# Designing a minibinder for endoribonuclease YbeY

The target is endoribonuclease YbeY from Pseudobdellovibrionaceae.

Target sequence: MKVNIVNEPEKLLSAPQLKKLVQRICRYFAVKKIRNRQMLLKKKELTVVFLSRAEMKTINYQFRKKNKPTDILSFASGDPESLGELLLCLPVLEEQAKRQQHSLQHETAYMLIHGILHLLGYDHELSKAEEQLMFRLQDRCFEEISRLFRSNIQSNST

Starting binder: MRRRRRERYVNITPFIMLVLEASRQGDEEELEYLRELFELLQELGLIDVEIWEGDEAARARRRRR

Here is the predicted structure of the unmutated complex.
């Protein structure tokens, strides 16, 4: 699967490192017993876009009528060529990372995993059981990714 | 018997990029036009997209238990 990075952030990871991270997440789920894993094999591309607060606020209003920024928006469509779009707001993710007491790289990787699960049809808002299922899948994937990218996730930009 | 949905999905990526370009230029008229166009395309069934946020609030609740 081709991964497109738009508006490469200055202080997180390089575009090649981000592509590698996202592709690794996709490969992890492609071999698991999960919903719609065939989409990871059939779709040709996935797009990741980094936004300022102002840009995220605009997008969130334009598509969801919410006049505020947010951390991530996952756009899932039935496009035969694309898995979808993940729009991330690093300034919001930085605030979340501080509240969660971990690095920006940790929060960003966790949100990419979360976003990909949404593109596969998981929805943590459906029920407590669905929420727990998503947390389990997210935590397991994050643990595996962390082993492979320890230096890149924990301290790459500091 | 059951009518299967036709390809209801249209590529949303170019539309997102048009919104971002208008946002970067501060073009409020274009932003309003694109918002109205998106709403019309949804109403006509030409765009059907599902959009989700993150889970930070849910993670915070989990940690407090």
């Amino acid at each position: 699967m081709k991964v497109n990075i738009v508006n490469e952030p200055e202080k997180l990871l390089s575009a090649p490192q981000l592509k590698k991270l996202v592709q690794r997440i996709c490969r992890y789920f492609a071999v698991k017993k999960i919903r719609n894993r065939q989409m990871l094999l059939k779709k040709k591309e996935l797009t990741v876009v980094f936004l300022s607060r102002a840009e995220m606020k605009t997008i969130n209003y334009q598509f969801r009528k919410k006049n505020k920024p947010t951390d991530i928006l996952s756009f899932a469509s039935g496009d035969p060529e694309s898995l979808g779009e993940l729009l991330l707001c690093l300034p919001v993710l930085e605030e979340q990372a501080k509240r969660q007491q971990h690095s920006l790289q940790h929060e960003t990787a966790y949100m990419l995993i979360h976003g990909i699960l949404h593109l596969l049809g998981y929805d943590h808002e459906l029920s407590k059981a669905e929420e727990q299922l998503m947390f389990r899948l997210q935590d397991r994937c994050f643990e595996e990714i962390s082993r492979l990218f320890r230096s890149n996730i924990q301290s790459n930009s500091t | 018997m059951r009518r299967r949905r036709r390809e209801r999905y249209v590529n949303i990526t170019p539309f997102i990029m048009l919104v971002l370009e208008a946002s970067r230029q501060g073009d409020e008229e274009e932003l309003e036009y694109l918002r109205e166009l998106f709403e019309l395309l949804q109403e006509l069934g030409l765009i059907d997209v599902e959009i989700w946020e993150g889970d930070e609030a849910a993670r915070a609740r989990r940690r407090r238990r």

All structures and binding outcomes described here are computed, not measured.

## Round 1: R35M/E50K/E56V

Q: What is the predicted effect of R35M/E50K/E56V on binding?

A: Negative, so the starting design remains the parent. Binder V56 reaches target Y110, M111 and H114, but gives up glutamate's salt bridge to target R99 and hydrogen bond to Q100. Binder M35 trades target Y61 for F63, while binder K50 keeps its backbone pairing. The blame cannot be assigned to one change.

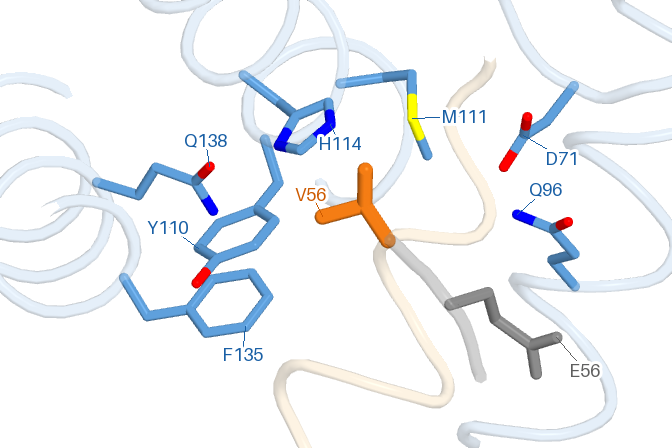
E56V near target D71, Y110, M111 and H114, with the old side chain gray, the new one orange and target residues blue. These views use one predicted model apiece and draw its polar contacts as dashes; the text goes by what most predictions agree on, which may be fewer bonds.

## Round 2: Y9F/N11M/I16Q

Q: Could you tell me whether Y9F/N11M/I16Q loses or gains affinity relative to the parent?

A: It loses predicted affinity. In the binder's first helix, I16 rests against target F63, F75, E85 and L87, whereas glutamine retains only F63. A polar amide probably suits this largely hydrophobic patch poorly, though the accompanying loop changes may contribute.

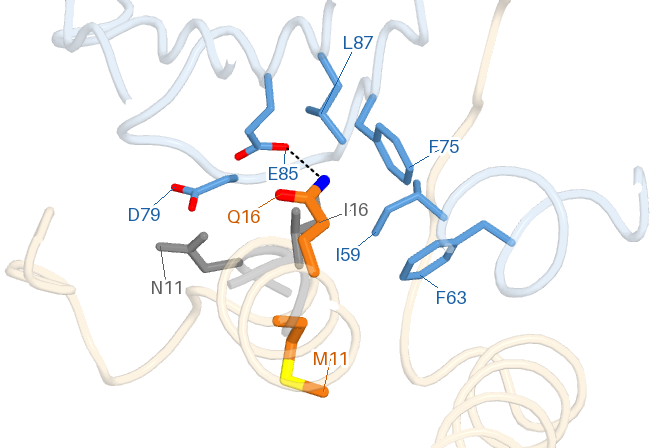
I16Q and N11M with target F63, F75, D79, E85 and L87.

## Round 3: I16T/E53R/E56W

Q: Plainly, does I16T/E53R/E56W help or harm binding?

A: It harms predicted binding severely, and the binder can no longer be placed reliably. Shrinking binder I16 and removing the glutamates that pair with target R64 and R99 plausibly undermines several anchors at once.

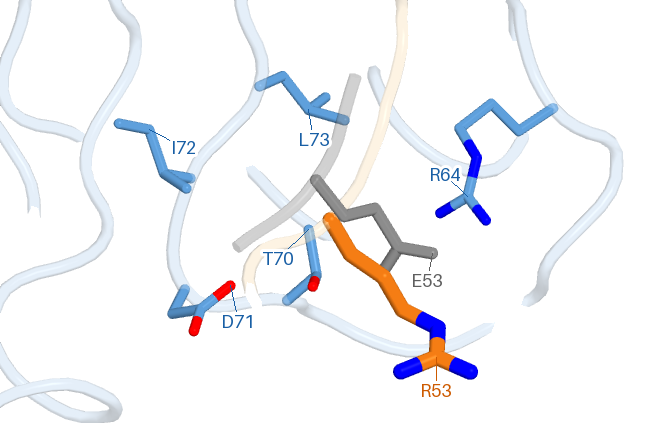
E53R with target R64, T70 and D71.

## Round 4: E7D

Q: Is E7D likely to gain or lose affinity?

A: Likely neither; predicted affinity holds and the parent stays. Binder loop residue E7 only grazes target P80, so the shorter aspartate, which makes no lasting contact, seems to have little to lose.

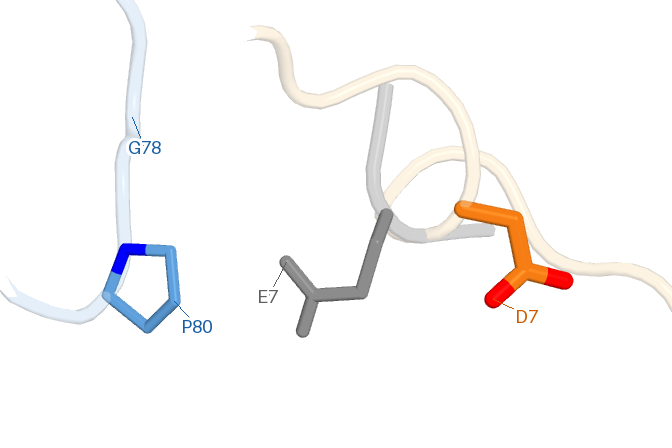
E7D with target G78 and P80.

## Round 5: E56T

Q: What is the effect of E56T on modelled binding?

A: Negative. In the binder's third helix, threonine hydrogen-bonds to target D71 and Q96 but loses the links to R99 and Q100. This isolated change suggests that glutamate's reach and charge are worth more than the replacement bonds.

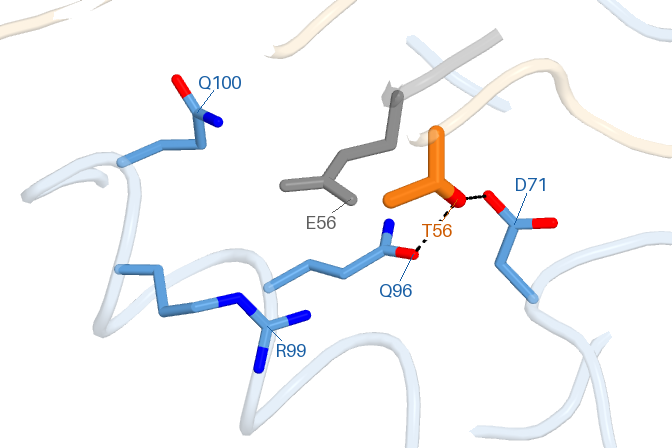
E56T with target D71, Q96, R99 and Q100.

## Round 6: T13V/W52E/E56S

Q: Would you tell me whether T13V/W52E/E56S loses or gains affinity?

A: It is predicted to lose a great deal. In the binder's strand, E52 hydrogen-bonds to target H114 and H118, but backbone pairing with target S74 disappears. Binder V13 lacks the hydroxyl to bond with target E85, and binder S56 finds no stable partner. Each loss may contribute.

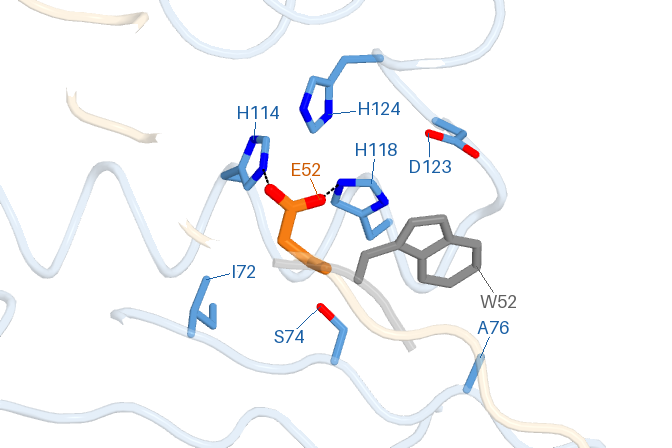
W52E with target S74, A76, H114 and H118.

## Round 7: F15Q/F38M/E50K

Q: Does F15Q/F38M/E50K help or harm binding?

A: It harms predicted binding. Binder Q15 loses phenylalanine's contact with target F63, which binder M38 still touches. Binder K50 keeps its backbone bond to target A76. Thinner aromatic cover around F63 is a plausible cause, but the charge reversal could also matter.

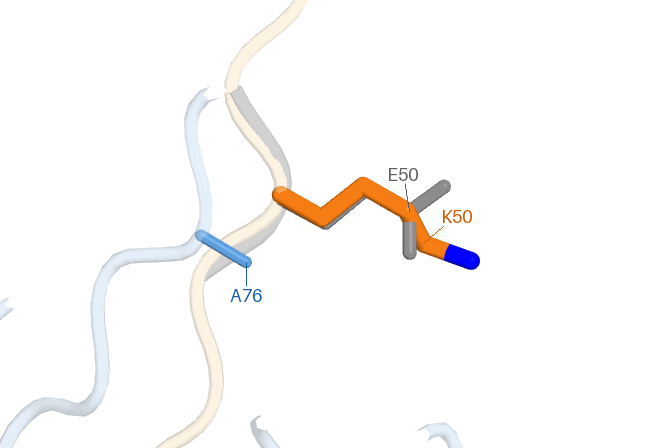
E50K with target A76.

## Round 8: R61K

Q: Would you expect R61K to gain or lose affinity?

A: Neither; computed affinity is about level, and the change is not kept. Lysine in the binder's third helix drops arginine's salt bridge to target E131, suggesting that this bridge is dispensable.

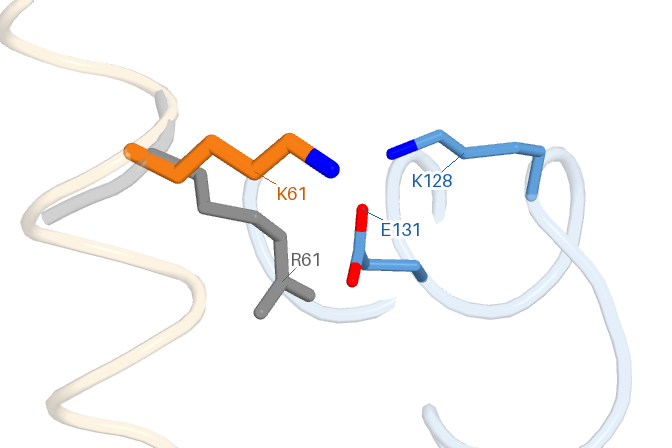
R61K with target K128 and E131.

## Round 9: W52Y

Q: What is the predicted effect of W52Y?

A: Neutral, so the parent keeps W52. Tyrosine preserves backbone pairing with target S74 and contact with H118, while exchanging A76 for D123. A smaller aromatic ring appears sufficient here.

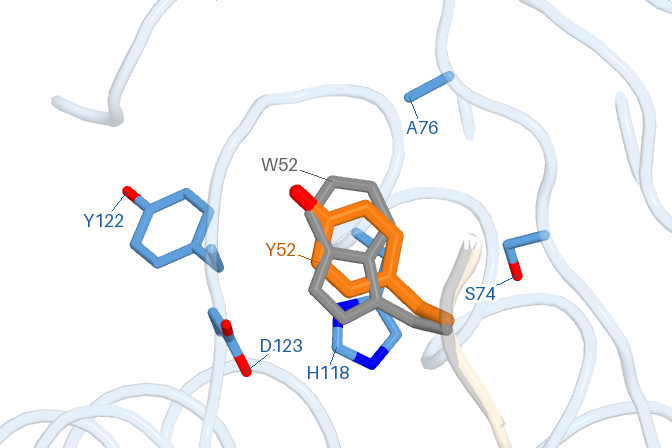
W52Y with target S74, A76, H118 and D123.

## Round 10: E53Y

Q: Could you say whether E53Y loses or gains affinity against the parent?

A: It loses modelled affinity. In the binder loop after the strand, tyrosine still touches target R64 and adds a hydrogen bond to E125. That apparently cannot replace glutamate's salt bridge to target R64 and hydrogen bond to T70.

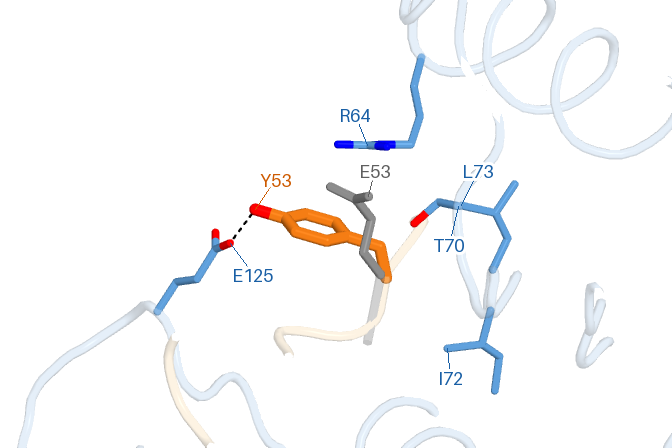
E53Y with target R64, T70 and E125.

## Round 11: T13K

Q: Tell me plainly, does T13K help or harm binding?

A: It helps predicted binding, and this variant becomes the parent. In the binder's first helix, threonine hydrogen-bonds to target E85. Lysine still lies against E85, but extends to form a salt bridge with target E45 and a hydrogen bond with T47. Its length and positive charge probably explain the gain.

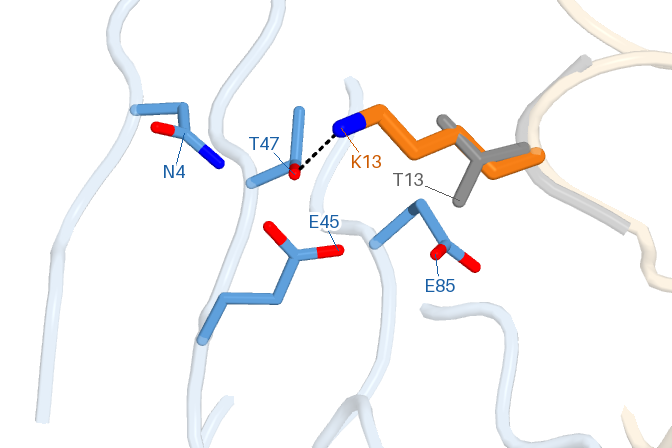
T13K with target E45, T47 and E85.

## Round 12: R35M/D48Y/W52S

Q: Is R35M/D48Y/W52S likely to gain or lose affinity?

A: It is expected to lose affinity. Binder S52 keeps the strand pairing and hydrogen-bonds to target H118, but no longer nestles against S74 and A76. Binder M35 loses a hydrogen bond to target Q62, and binder position 48 stays peripheral. The missing ring may matter, though its effect is not isolated.

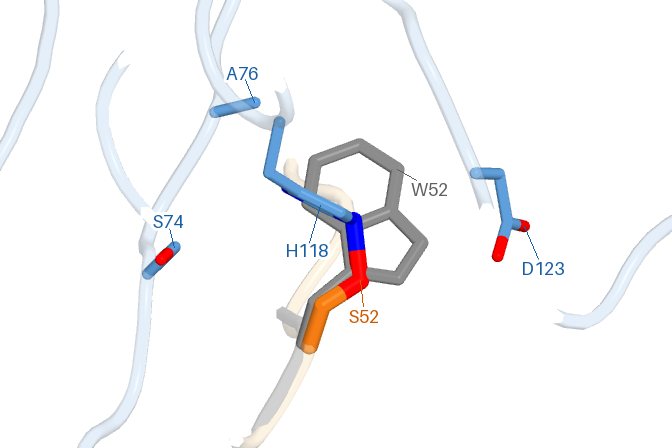
W52S with target S74, A76 and H118.

## Round 13: K13H

Q: What is the effect of K13H on computed binding?

A: Negative, so the parent keeps K13. Histidine hydrogen-bonds to target E85, as threonine does, but loses E45 and T47. Being shorter and mostly uncharged, it seems unable to do lysine's job.

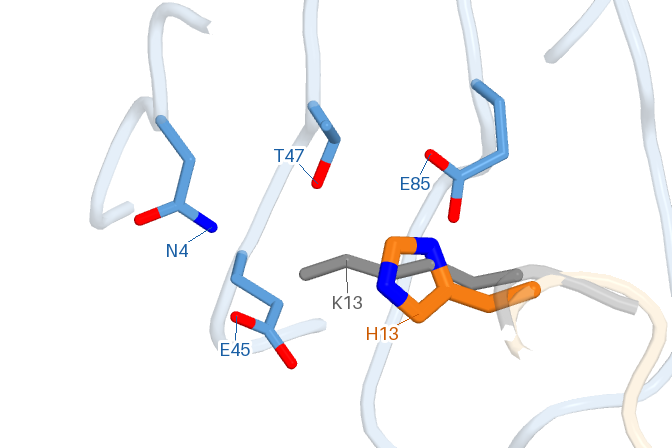
K13H with target E45, T47 and E85.

## Round 14: F38M

Q: Please tell me, does F38M lose or gain affinity?

A: It loses predicted affinity. Both side chains reach target F63 from the binder's second helix, so that contact alone does not explain the result. A ring may fit F63 better than flexible methionine does, and binder Y9 and I12 also lose contacts.

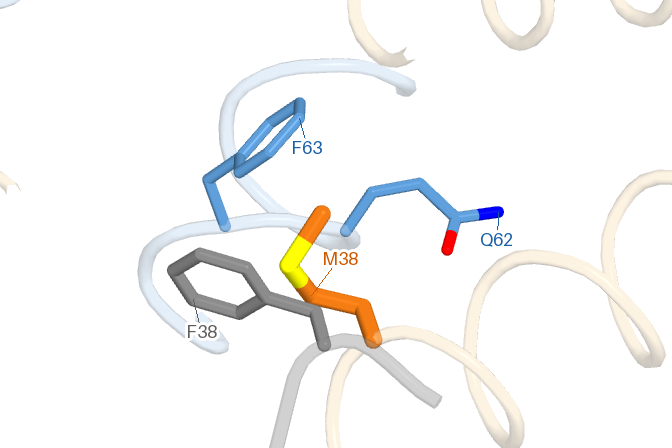
F38M with target Q62 and F63.

## Round 15: F38Y/W52Y/R61A

Q: Does F38Y/W52Y/R61A help or harm binding?

A: It helps modelled binding, and all three changes join T13K in the parent. Binder Y38 keeps a ring against target F63, binder Y52 trades target A76 for D123, and binder A61 gives up the bridge to target E131. W52Y alone is neutral in the earlier parent, and these contacts do not reveal the source of the gain.

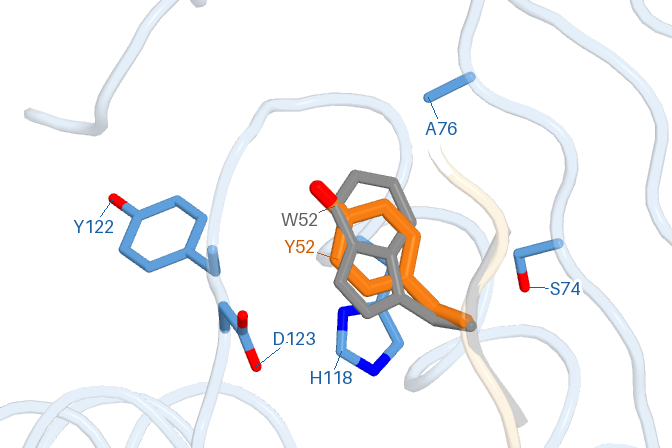
W52Y with target S74, A76, H118 and D123.

## Round 16: K13Y/L31F/E56D

Q: In your assessment, does K13Y/L31F/E56D gain or lose affinity?

A: It is predicted to lose heavily. Binder Y13 touches target V49 and E85 but forfeits the bonds to E45 and T47. Binder F31 gains target Y61 while losing a backbone bond to Q62. Binder D56 keeps the bridge to target R99, which makes the lost lysine a likelier suspect, though no change is isolated.

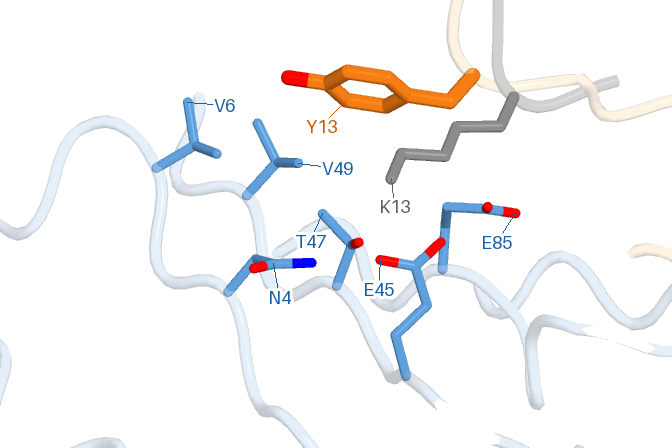
K13Y with target E45, T47, V49 and E85.

## The design carrying T13K/F38Y/W52Y/R61A

The best design overall comes from round 15, with better predicted binding than the start and a confidently modelled interface.

Final binder: MRRRRRERYVNIKPFIMLVLEASRQGDEEELEYLRELYELLQELGLIDVEIYEGDEAARAARRRR

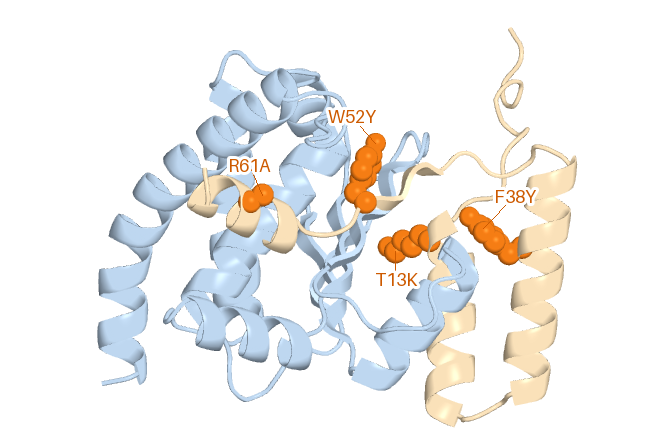
The whole final complex, with the target pale blue, the binder pale orange and the side chains changed by T13K/F38Y/W52Y/R61A as orange spheres.

## What YbeY wants from a binder

The predictions favor hydrophobic cover over target I59, F63 and F75, supplied by binder I12, F15, I16, V19, L20 and I51, together with an aromatic ring at 38. Beside this patch, they favor lysine at binder position 13, long enough to reach target E45 and T47.

Binder positions 50 and 52 pair their backbones with target A76 and S74, and either tryptophan or tyrosine serves at 52. Glutamates are favored at binder positions 53 and 56, facing target R64 and R99. Binder R59 and R62 also form salt bridges, with target E107 and D139, but their importance is untested.

The predictions argue against replacing binder K13, removing the negative charge at 53 or 56, or putting methionine at 38. Less certainly, since the evidence comes from combined changes, they disfavor polar residues at binder positions 15 and 16 and nonaromatic ones at 52. Binder positions 7 and 61 appear to tolerate the changes tried.